# Substitutions in a minibinder against a bacterial CPCC protein

The target, a bacterial cysteine-rich CPCC domain-containing protein: MNKKGCPICGFAEVEALDEFNCTTFEICECCGSESGLEYDQYSTQEHLEKIRREWAIENNFKWWGDKKSIPENWNPKKQMELAGIEIPQ

The starting design, a 76-residue minibinder: NEEEIFREFISLYPEELRRFGLSAKEFFRMLKEFGLFEKFIRFIHRAREKGLSEEERRNAFQMFIPYVRKAVAARQ

This is the structural model for those sequences.
């Protein structure tokens, strides 16, 4: 799992794991997922995909956090693509 | 109050602190002294909000304890 960026949605301003490969308990402003609470450094791709499907399909890519945190011209599918994350179908 | 929330949570997961060699009192002091108590209370609330099972909550708490220790070490 990548240490930089949210492993669920690809939002860049999340430190998912620190320099010691430990969970940070940071909450992603984009998808609302929390390092250490919902996933950790041992999470399988299957587990991450389950969380991702809930955000992407059930919640329709809804921005979870403060609207001020939304990047200009934000596009969730492009965000995921740039992060190398497969978009759930 | 938040101290009651803390004590109630710790009473459910006594072995997790023991594995790290910590008493509940020591953990409480660490959280308060280093400004992490509110973060721990939020962790408890979010575990309930997200519908985590007992096993999932136990696992998350096991991740939270070393996170606290490392945050403390970094601030010294």
């Amino acid at each position: 799992m990548n240490k930089k960026g949210c492993p669920i949605c690809g939002f860049a301003e999340v430190e998912a794991l620190d320099e010691f490969n430990c969970t940070t308990f940071e909450i992603c402003e984009c998808c609302g997922s929390e390092s250490g609470l919902e996933y950790d450094q041992y999470s399988t791709q299957e587990h991450l995909e389950k969380i991702r499907r809930e955000w992407a399909i059930e919640n329709n890519f809804k921005w979870w956090g403060d609207k001020k945190s939304i990047p200009e011209n934000w596009n969730p599918k492009k965000q995921m693509e740039l992060a190398g994350i497969e978009i759930p179908q | 109050n938040e101290e009651e929330i803390f004590r109630e949570f710790i009473s459910l997961y006594p072995e997790e602190l023991r594995r790290f060699g910590l008493s509940a009192k020591e953990f409480f002091r660490m959280l308060k002294e280093f400004g992490l108590f509110e973060k721990f209370i939020r962790f408890i609330h979010r575990a309930r909000e997200k519908g985590l099972s007992e096993e999932e909550r136990r696992n998350a708490f096991q991740m939270f304890i070393p996170y606290v220790r490392k945050a403390v070490a970094a601030r010294q």

The site consists mostly of target loops and strands, with nonpolar Phe25, Ile27 and Leu37 alongside acidic Glu34, Glu38 and Asp40. The binder meets it with helices 4 and 5 and the loop between them. All structures and binding outcomes here are computer predictions, not measurements.

## p.Arg46Gln

Problem: Which is predicted to bind more strongly, p.Arg46Gln or the starting design?

Solution: The starting design, by far. Its Arg46, in helix 4, lies against target Ile27, hydrogen-bonds to the Gly32 backbone and forms salt bridges with Glu34 and Glu38. With glutamine, no reliable complex emerges. A shorter, neutral side chain probably cannot serve this acidic patch.

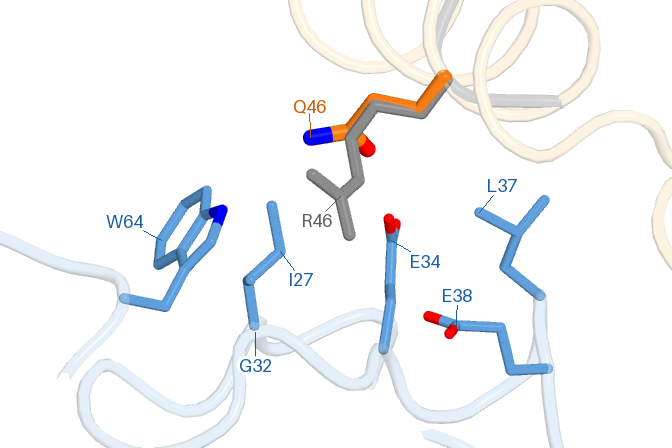
p.Arg46Gln laid onto the earlier pose, with the old side chain gray, the new one orange, and target residues including Glu34 and Glu38 blue. Here and below, any dashes link polar atoms that lie close in one sampled model; the description keeps to bonds found in a majority of the models.

## p.Lys70Arg

Problem: Is p.Lys70Arg expected to bind less well than the best design so far?

Solution: Yes, much weaker binding is predicted. Lys70, in helix 5, rests on target Cys22. Arginine keeps that contact, adding a salt bridge with Asp18 and a hydrogen bond to the Thr23 backbone. Binder Lys39, Arg42 and Arg46 also gain contacts. These gains leave the decline unexplained.

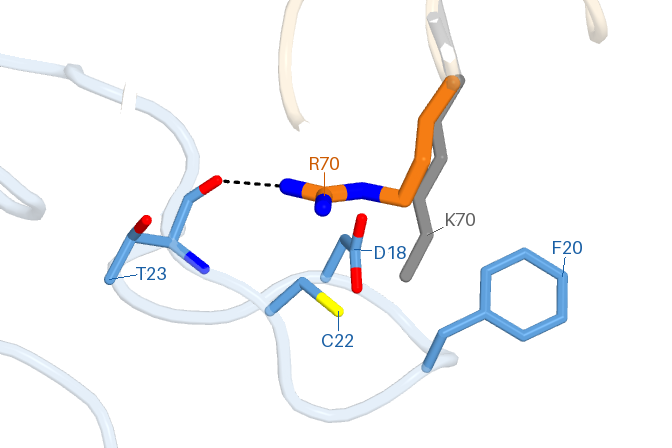
p.Lys70Arg with target Asp18, Phe20, Cys22 and Thr23.

## p.Arg46Asp

Problem: Could p.Arg46Asp weaken the predicted interaction?

Solution: Yes, a large loss is predicted. The model cannot place this variant with confidence. Aspartate brings a short, negative side chain to where arginine paired with target Glu34 and Glu38. Repulsion is plausible, but neutral glutamine also fares badly, so losing arginine's charge and reach may be enough.

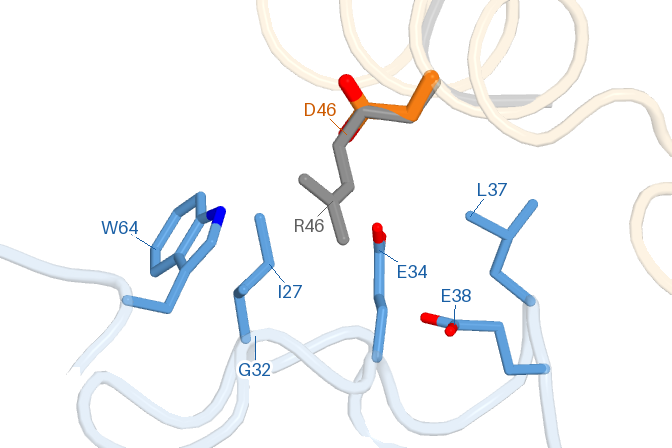
p.Arg46Asp laid onto the earlier pose, with target Ile27, Gly32, Glu34 and Glu38.

## p.Leu52Trp

Problem: Does p.Leu52Trp improve predicted binding?

Solution: No, it is a large regression. Leu52, in the loop between binder helices 4 and 5, makes a nonpolar contact with target Leu37. Tryptophan leaves the binding arrangement uncertain. Although also hydrophobic, its broad, rigid rings may not fit the space leucine occupies.

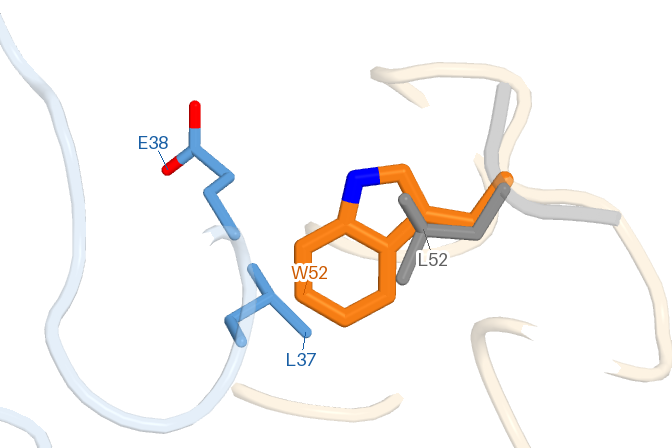
p.Leu52Trp laid onto the earlier pose, with target Leu37 and Glu38.

## p.Phe64Leu

Problem: How does p.Phe64Leu rank against the best design so far?

Solution: The best design so far is predicted to bind far more strongly. Its Phe64, in helix 5, packs against target Phe25, whereas the leucine variant has no dependable docking. Leucine preserves nonpolar character, which suggests that the ring's size or flat shape matters.

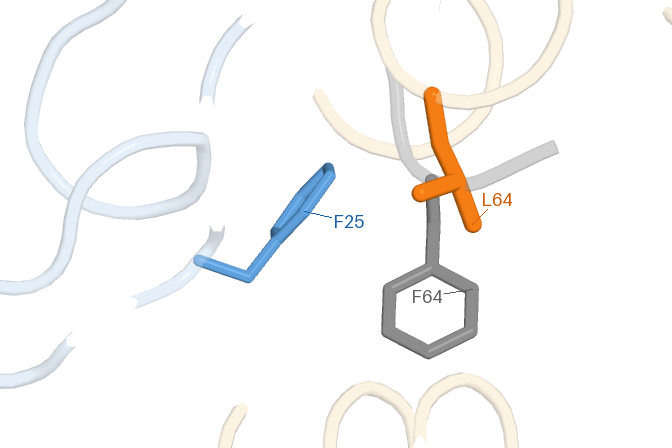
p.Phe64Leu with target Phe25.

## p.Lys70Leu

Problem: Is weaker binding predicted for p.Lys70Leu?

Solution: Yes, predicted binding is much weaker. Leucine retains lysine's contact with target Cys22 and adds Phe20, while binder Lys39 and Arg42 gain contacts around target Thr24, Phe25 and Ile27. Again the contacts do not explain the drop. Nor can lost charge be the whole story, since arginine keeps it and also suffers.

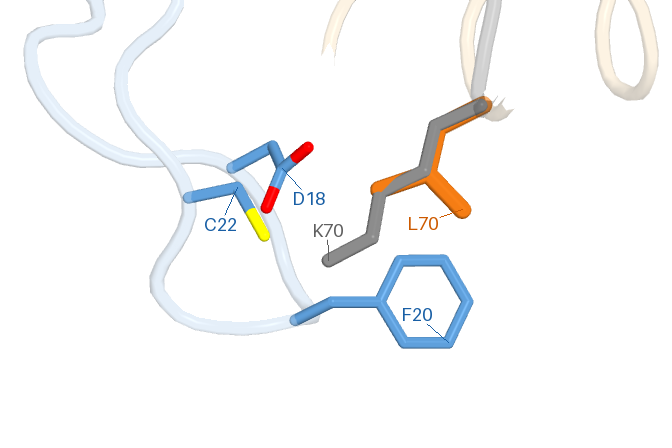
p.Lys70Leu with target Asp18, Phe20 and Cys22.

## p.Lys50Arg

Problem: Might p.Lys50Arg weaken the modelled interaction?

Solution: Yes, it is predicted to do so sharply. Lys50, in helix 4, lies along target Glu38 and forms a salt bridge with it. Arginine is also positive, yet yields no trustworthy complex. The position may depend on the geometry of lysine's compact amino group as well as its charge.

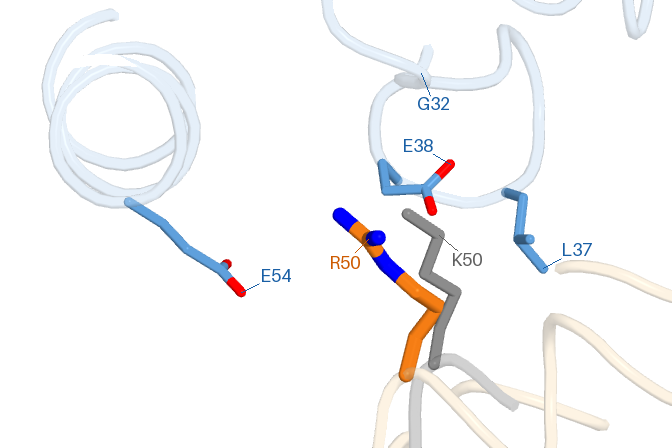
p.Lys50Arg with target Gly32, Leu37, Glu38 and Glu54.

## p.Met63Leu

Problem: Is p.Met63Leu an improvement?

Solution: No, predicted binding is about the same. Met63, in helix 5, touches target Phe25 and Asp40. Leucine keeps both and adds Gly36, while binder Arg42 meets target Ile27. One nonpolar side chain seems to stand in for another, with neither able to offer Asp40 a hydrogen bond. Methionine stays.

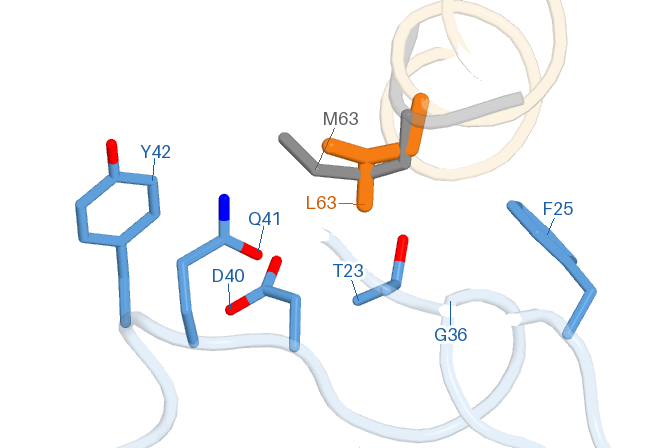
p.Met63Leu with target Phe25, Gly36 and Asp40.

## p.Lys50Tyr

Problem: Which is expected to bind more strongly, p.Lys50Tyr or the best design so far?

Solution: The best design so far, by a wide predicted margin. Tyrosine cannot reproduce the salt bridge from Lys50 to target Glu38, and the model finds no convincing placement. Together with the arginine result, this suggests that bulkier end groups suit the position poorly, charged or not.

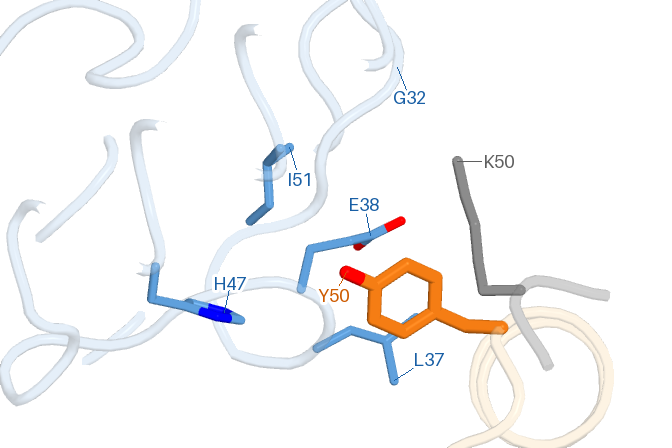
p.Lys50Tyr with target Leu37, Glu38, His47 and Ile51.

## p.Leu52Tyr

Problem: Would p.Leu52Tyr be expected to bind less well?

Solution: Yes, much less well. Where binder Leu52 sits against target Leu37, tyrosine gives no well-defined complex. Both aromatic replacements tried here fare badly, so this loop position probably needs a compact aliphatic side chain.

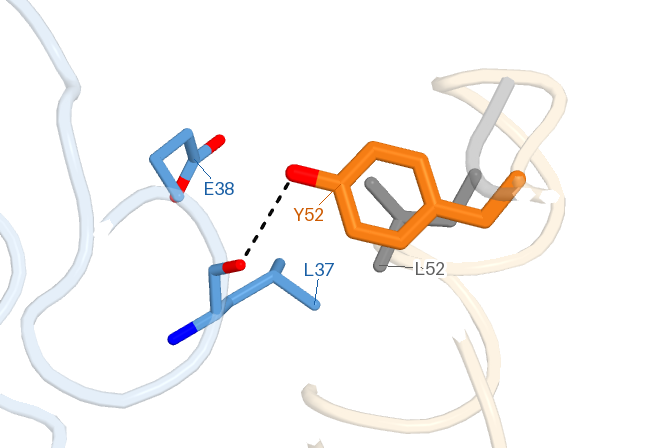
p.Leu52Tyr with target Leu37 and Glu38.

## p.Phe64Gln

Problem: Could p.Phe64Gln loosen the binder's predicted hold?

Solution: Yes, the modelled loss is large. A flexible, polar amide replaces the ring that meets target Phe25, and the docking becomes uncertain. Because leucine also falls short, the missing aromatic surface is a likelier common cause than polarity.

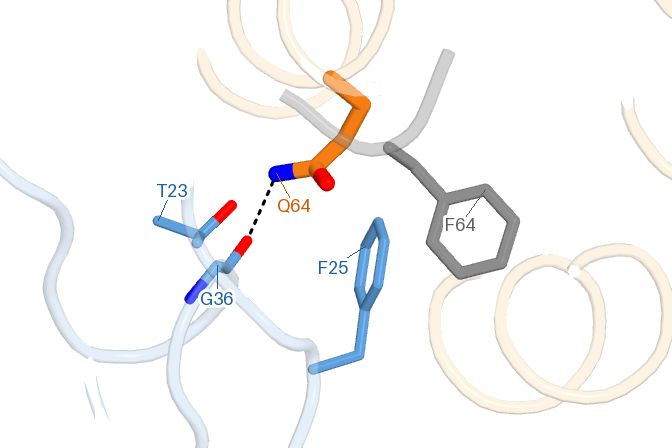
p.Phe64Gln with target Thr23, Phe25 and Gly36.

## p.Ala47Ile

Problem: Does p.Ala47Ile represent an improvement?

Solution: No, a severe regression is predicted. Ala47, in helix 4, only grazes target Leu37, and the isoleucine variant cannot be positioned reliably. A light contact need not mean spare room: the larger, beta-branched side chain may crowd Leu37 or disturb the binder's own packing.

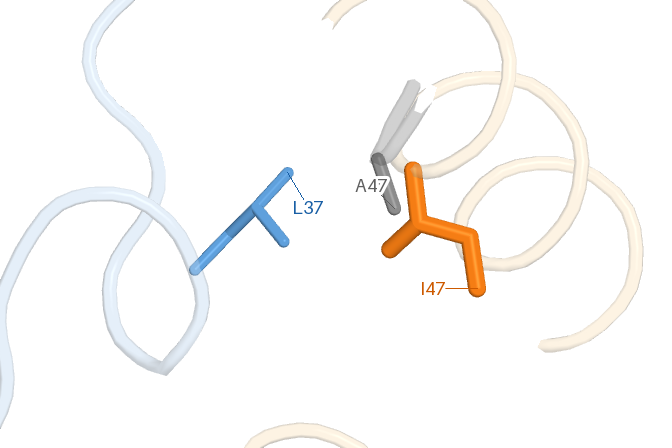
p.Ala47Ile with target Leu37.

## p.Met63Asn

Problem: Where does p.Met63Asn rank against the best design so far?

Solution: The variant is predicted to bind far more strongly and becomes the best design so far. Methionine simply packed against target Phe25 and Asp40. Asparagine touches Phe25 and Gly36 and hydrogen-bonds to the Gly36 backbone and to Asp40. Binder Arg46 also gains packing against target Glu34.

Leucine reaches Gly36 too, without benefit, so the gain probably comes from the amide satisfying polar target groups that a nonpolar side chain merely covers.

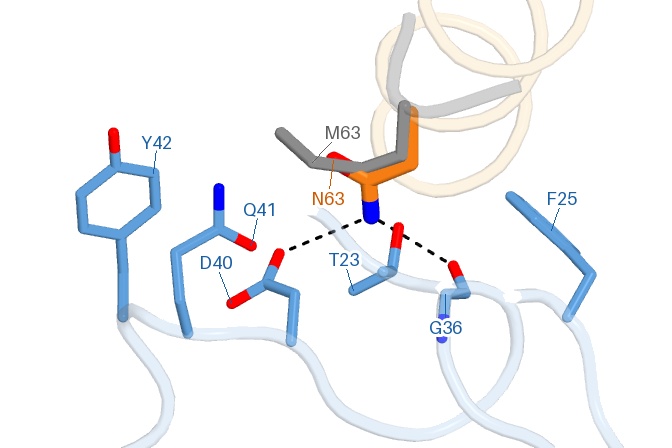
p.Met63Asn with target Phe25, Gly36 and Asp40.

## p.Tyr67Leu

Problem: With Asn63 in place, is weaker binding predicted for p.Tyr67Leu?

Solution: No, comparable binding is expected. Tyr67, in helix 5, covers target Thr24 and Phe25, while leucine keeps only Phe25. Binder Lys39 shifts its backbone hydrogen bond from target Phe25 to Thr24, Arg42 gains contacts with Phe25 and Ile27, and Lys70 leaves Cys22. These changes may balance out. Tyrosine stays.

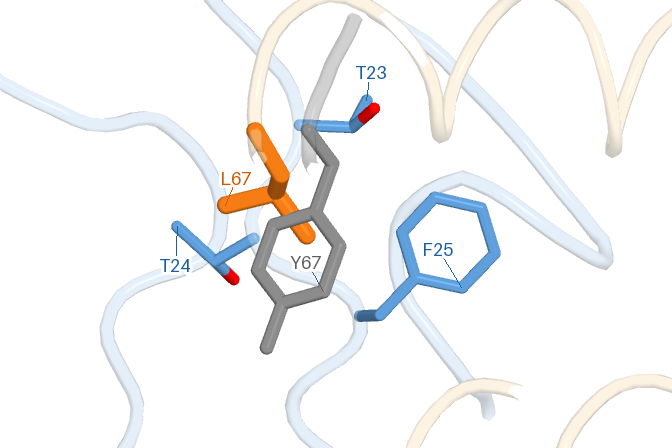
p.Tyr67Leu with target Thr23, Thr24 and Phe25.

## p.Lys70His

Problem: Could p.Lys70His weaken the modelled interaction?

Solution: That is unlikely, as predicted binding stays similar. In the Asn63 design, Lys70 touches target Cys22 and forms a salt bridge with Asp18. Histidine hydrogen-bonds to Asp18 and packs against Phe20 and Cys22. Binder Lys39 loses its bond to the target Phe25 backbone, and Arg46 its packing against Glu34.

The exchange seems even, and lysine stays. Arginine and leucine were tried alongside Met63, so they are not directly comparable with histidine.

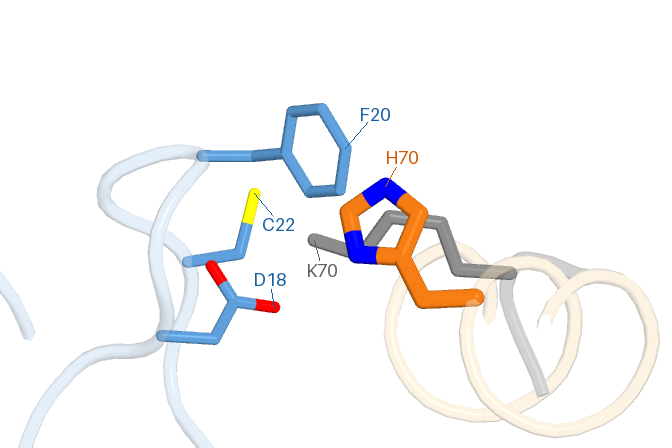
p.Lys70His with target Asp18, Phe20 and Cys22.

## p.Pro66Val

Problem: Does p.Pro66Val improve on the best design so far?

Solution: Yes, predicted binding improves, and valine is carried forward. Neither residue makes a lasting contact with the target, so any explanation is indirect. Proline lacks the backbone NH used in helical hydrogen bonding. Valine restores it, which may steady helix 5 between the binder's interface residues Asn63, Phe64 and Tyr67.

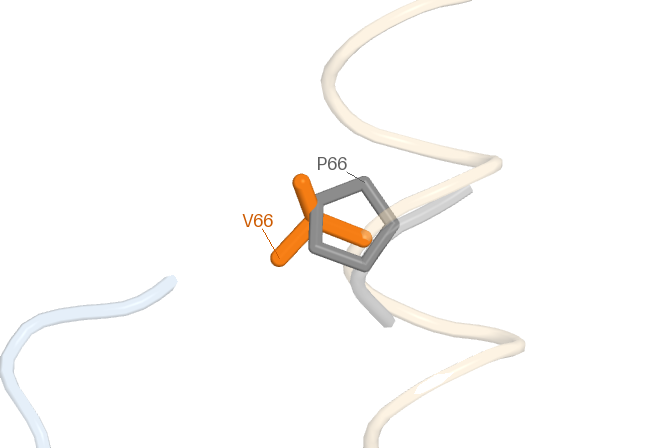
p.Pro66Val, with no target residue close enough to be drawn.

## p.Lys50Asn

Problem: Which has the stronger predicted binding, p.Lys50Asn or the design carrying Asn63 and Val66?

Solution: The design that keeps Lys50 is predicted to bind much more strongly. Asparagine trades lysine's packing and salt bridge with target Glu38 for a hydrogen bond, while binder Arg46 gains contact with target Leu37. A short, neutral amide seems a poor substitute. Taken with arginine and tyrosine, it suggests that lysine's length, shape and charge matter together.

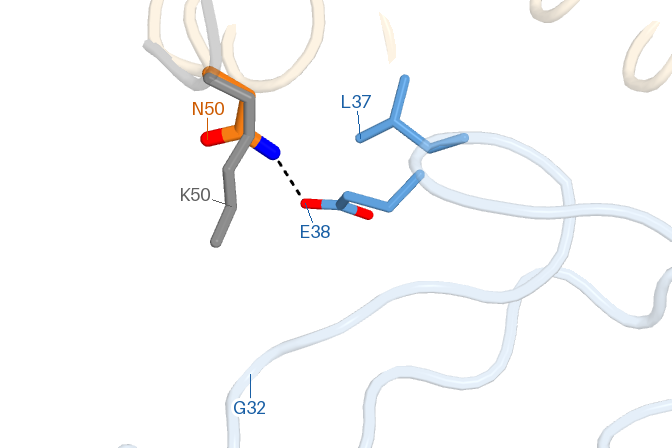
p.Lys50Asn with target Gly32, Leu37 and Glu38.

## What the target wants from a binder

The best design overall is p.Met63Asn/p.Pro66Val, which has a confidently modelled interface and is predicted to bind far better than the start.

Its sequence: NEEEIFREFISLYPEELRRFGLSAKEFFRMLKEFGLFEKFIRFIHRAREKGLSEEERRNAFQNFIVYVRKAVAARQ

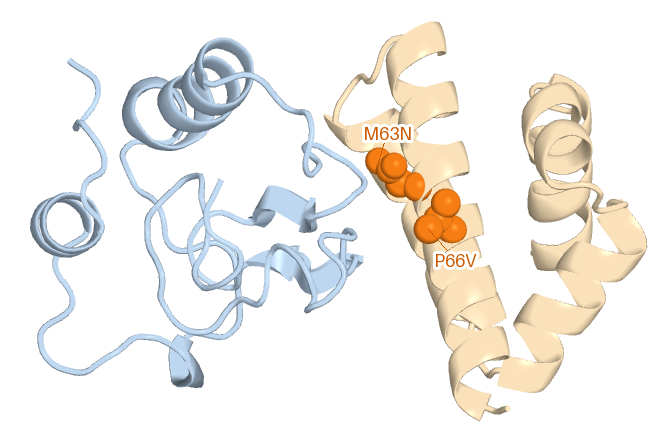
The final complex, with the target pale blue, the binder pale orange, and the side chains of p.Met63Asn/p.Pro66Val as orange spheres.

The predictions favor long, positive side chains at the target's acidic patch: binder Arg46 for Glu34 and Glu38, and lysine specifically at 50 for Glu38. Around target Phe25 and Leu37, they favor a close nonpolar fit, with aromatic Phe64, aliphatic Leu52 and small Ala47. Binder Phe43 and Ala60 also line this surface, though neither is varied.

At binder position 63, they favor a short amide that hydrogen-bonds to the target's Gly36 backbone and to Asp40, which binder Asn59 also engages. Valine is preferred to proline at 66, away from the target. In the Asn63 design, position 67 accepts tyrosine or leucine, and position 70 lysine or histidine.

The predictions argue against removing the charge at binder position 46, replacing Lys50 even with arginine, enlarging 47 or 52, and losing the ring at 64. Arginine and leucine at 70 are also disfavored in the starting design, a reminder that extra contacts alone do not ensure better predicted binding.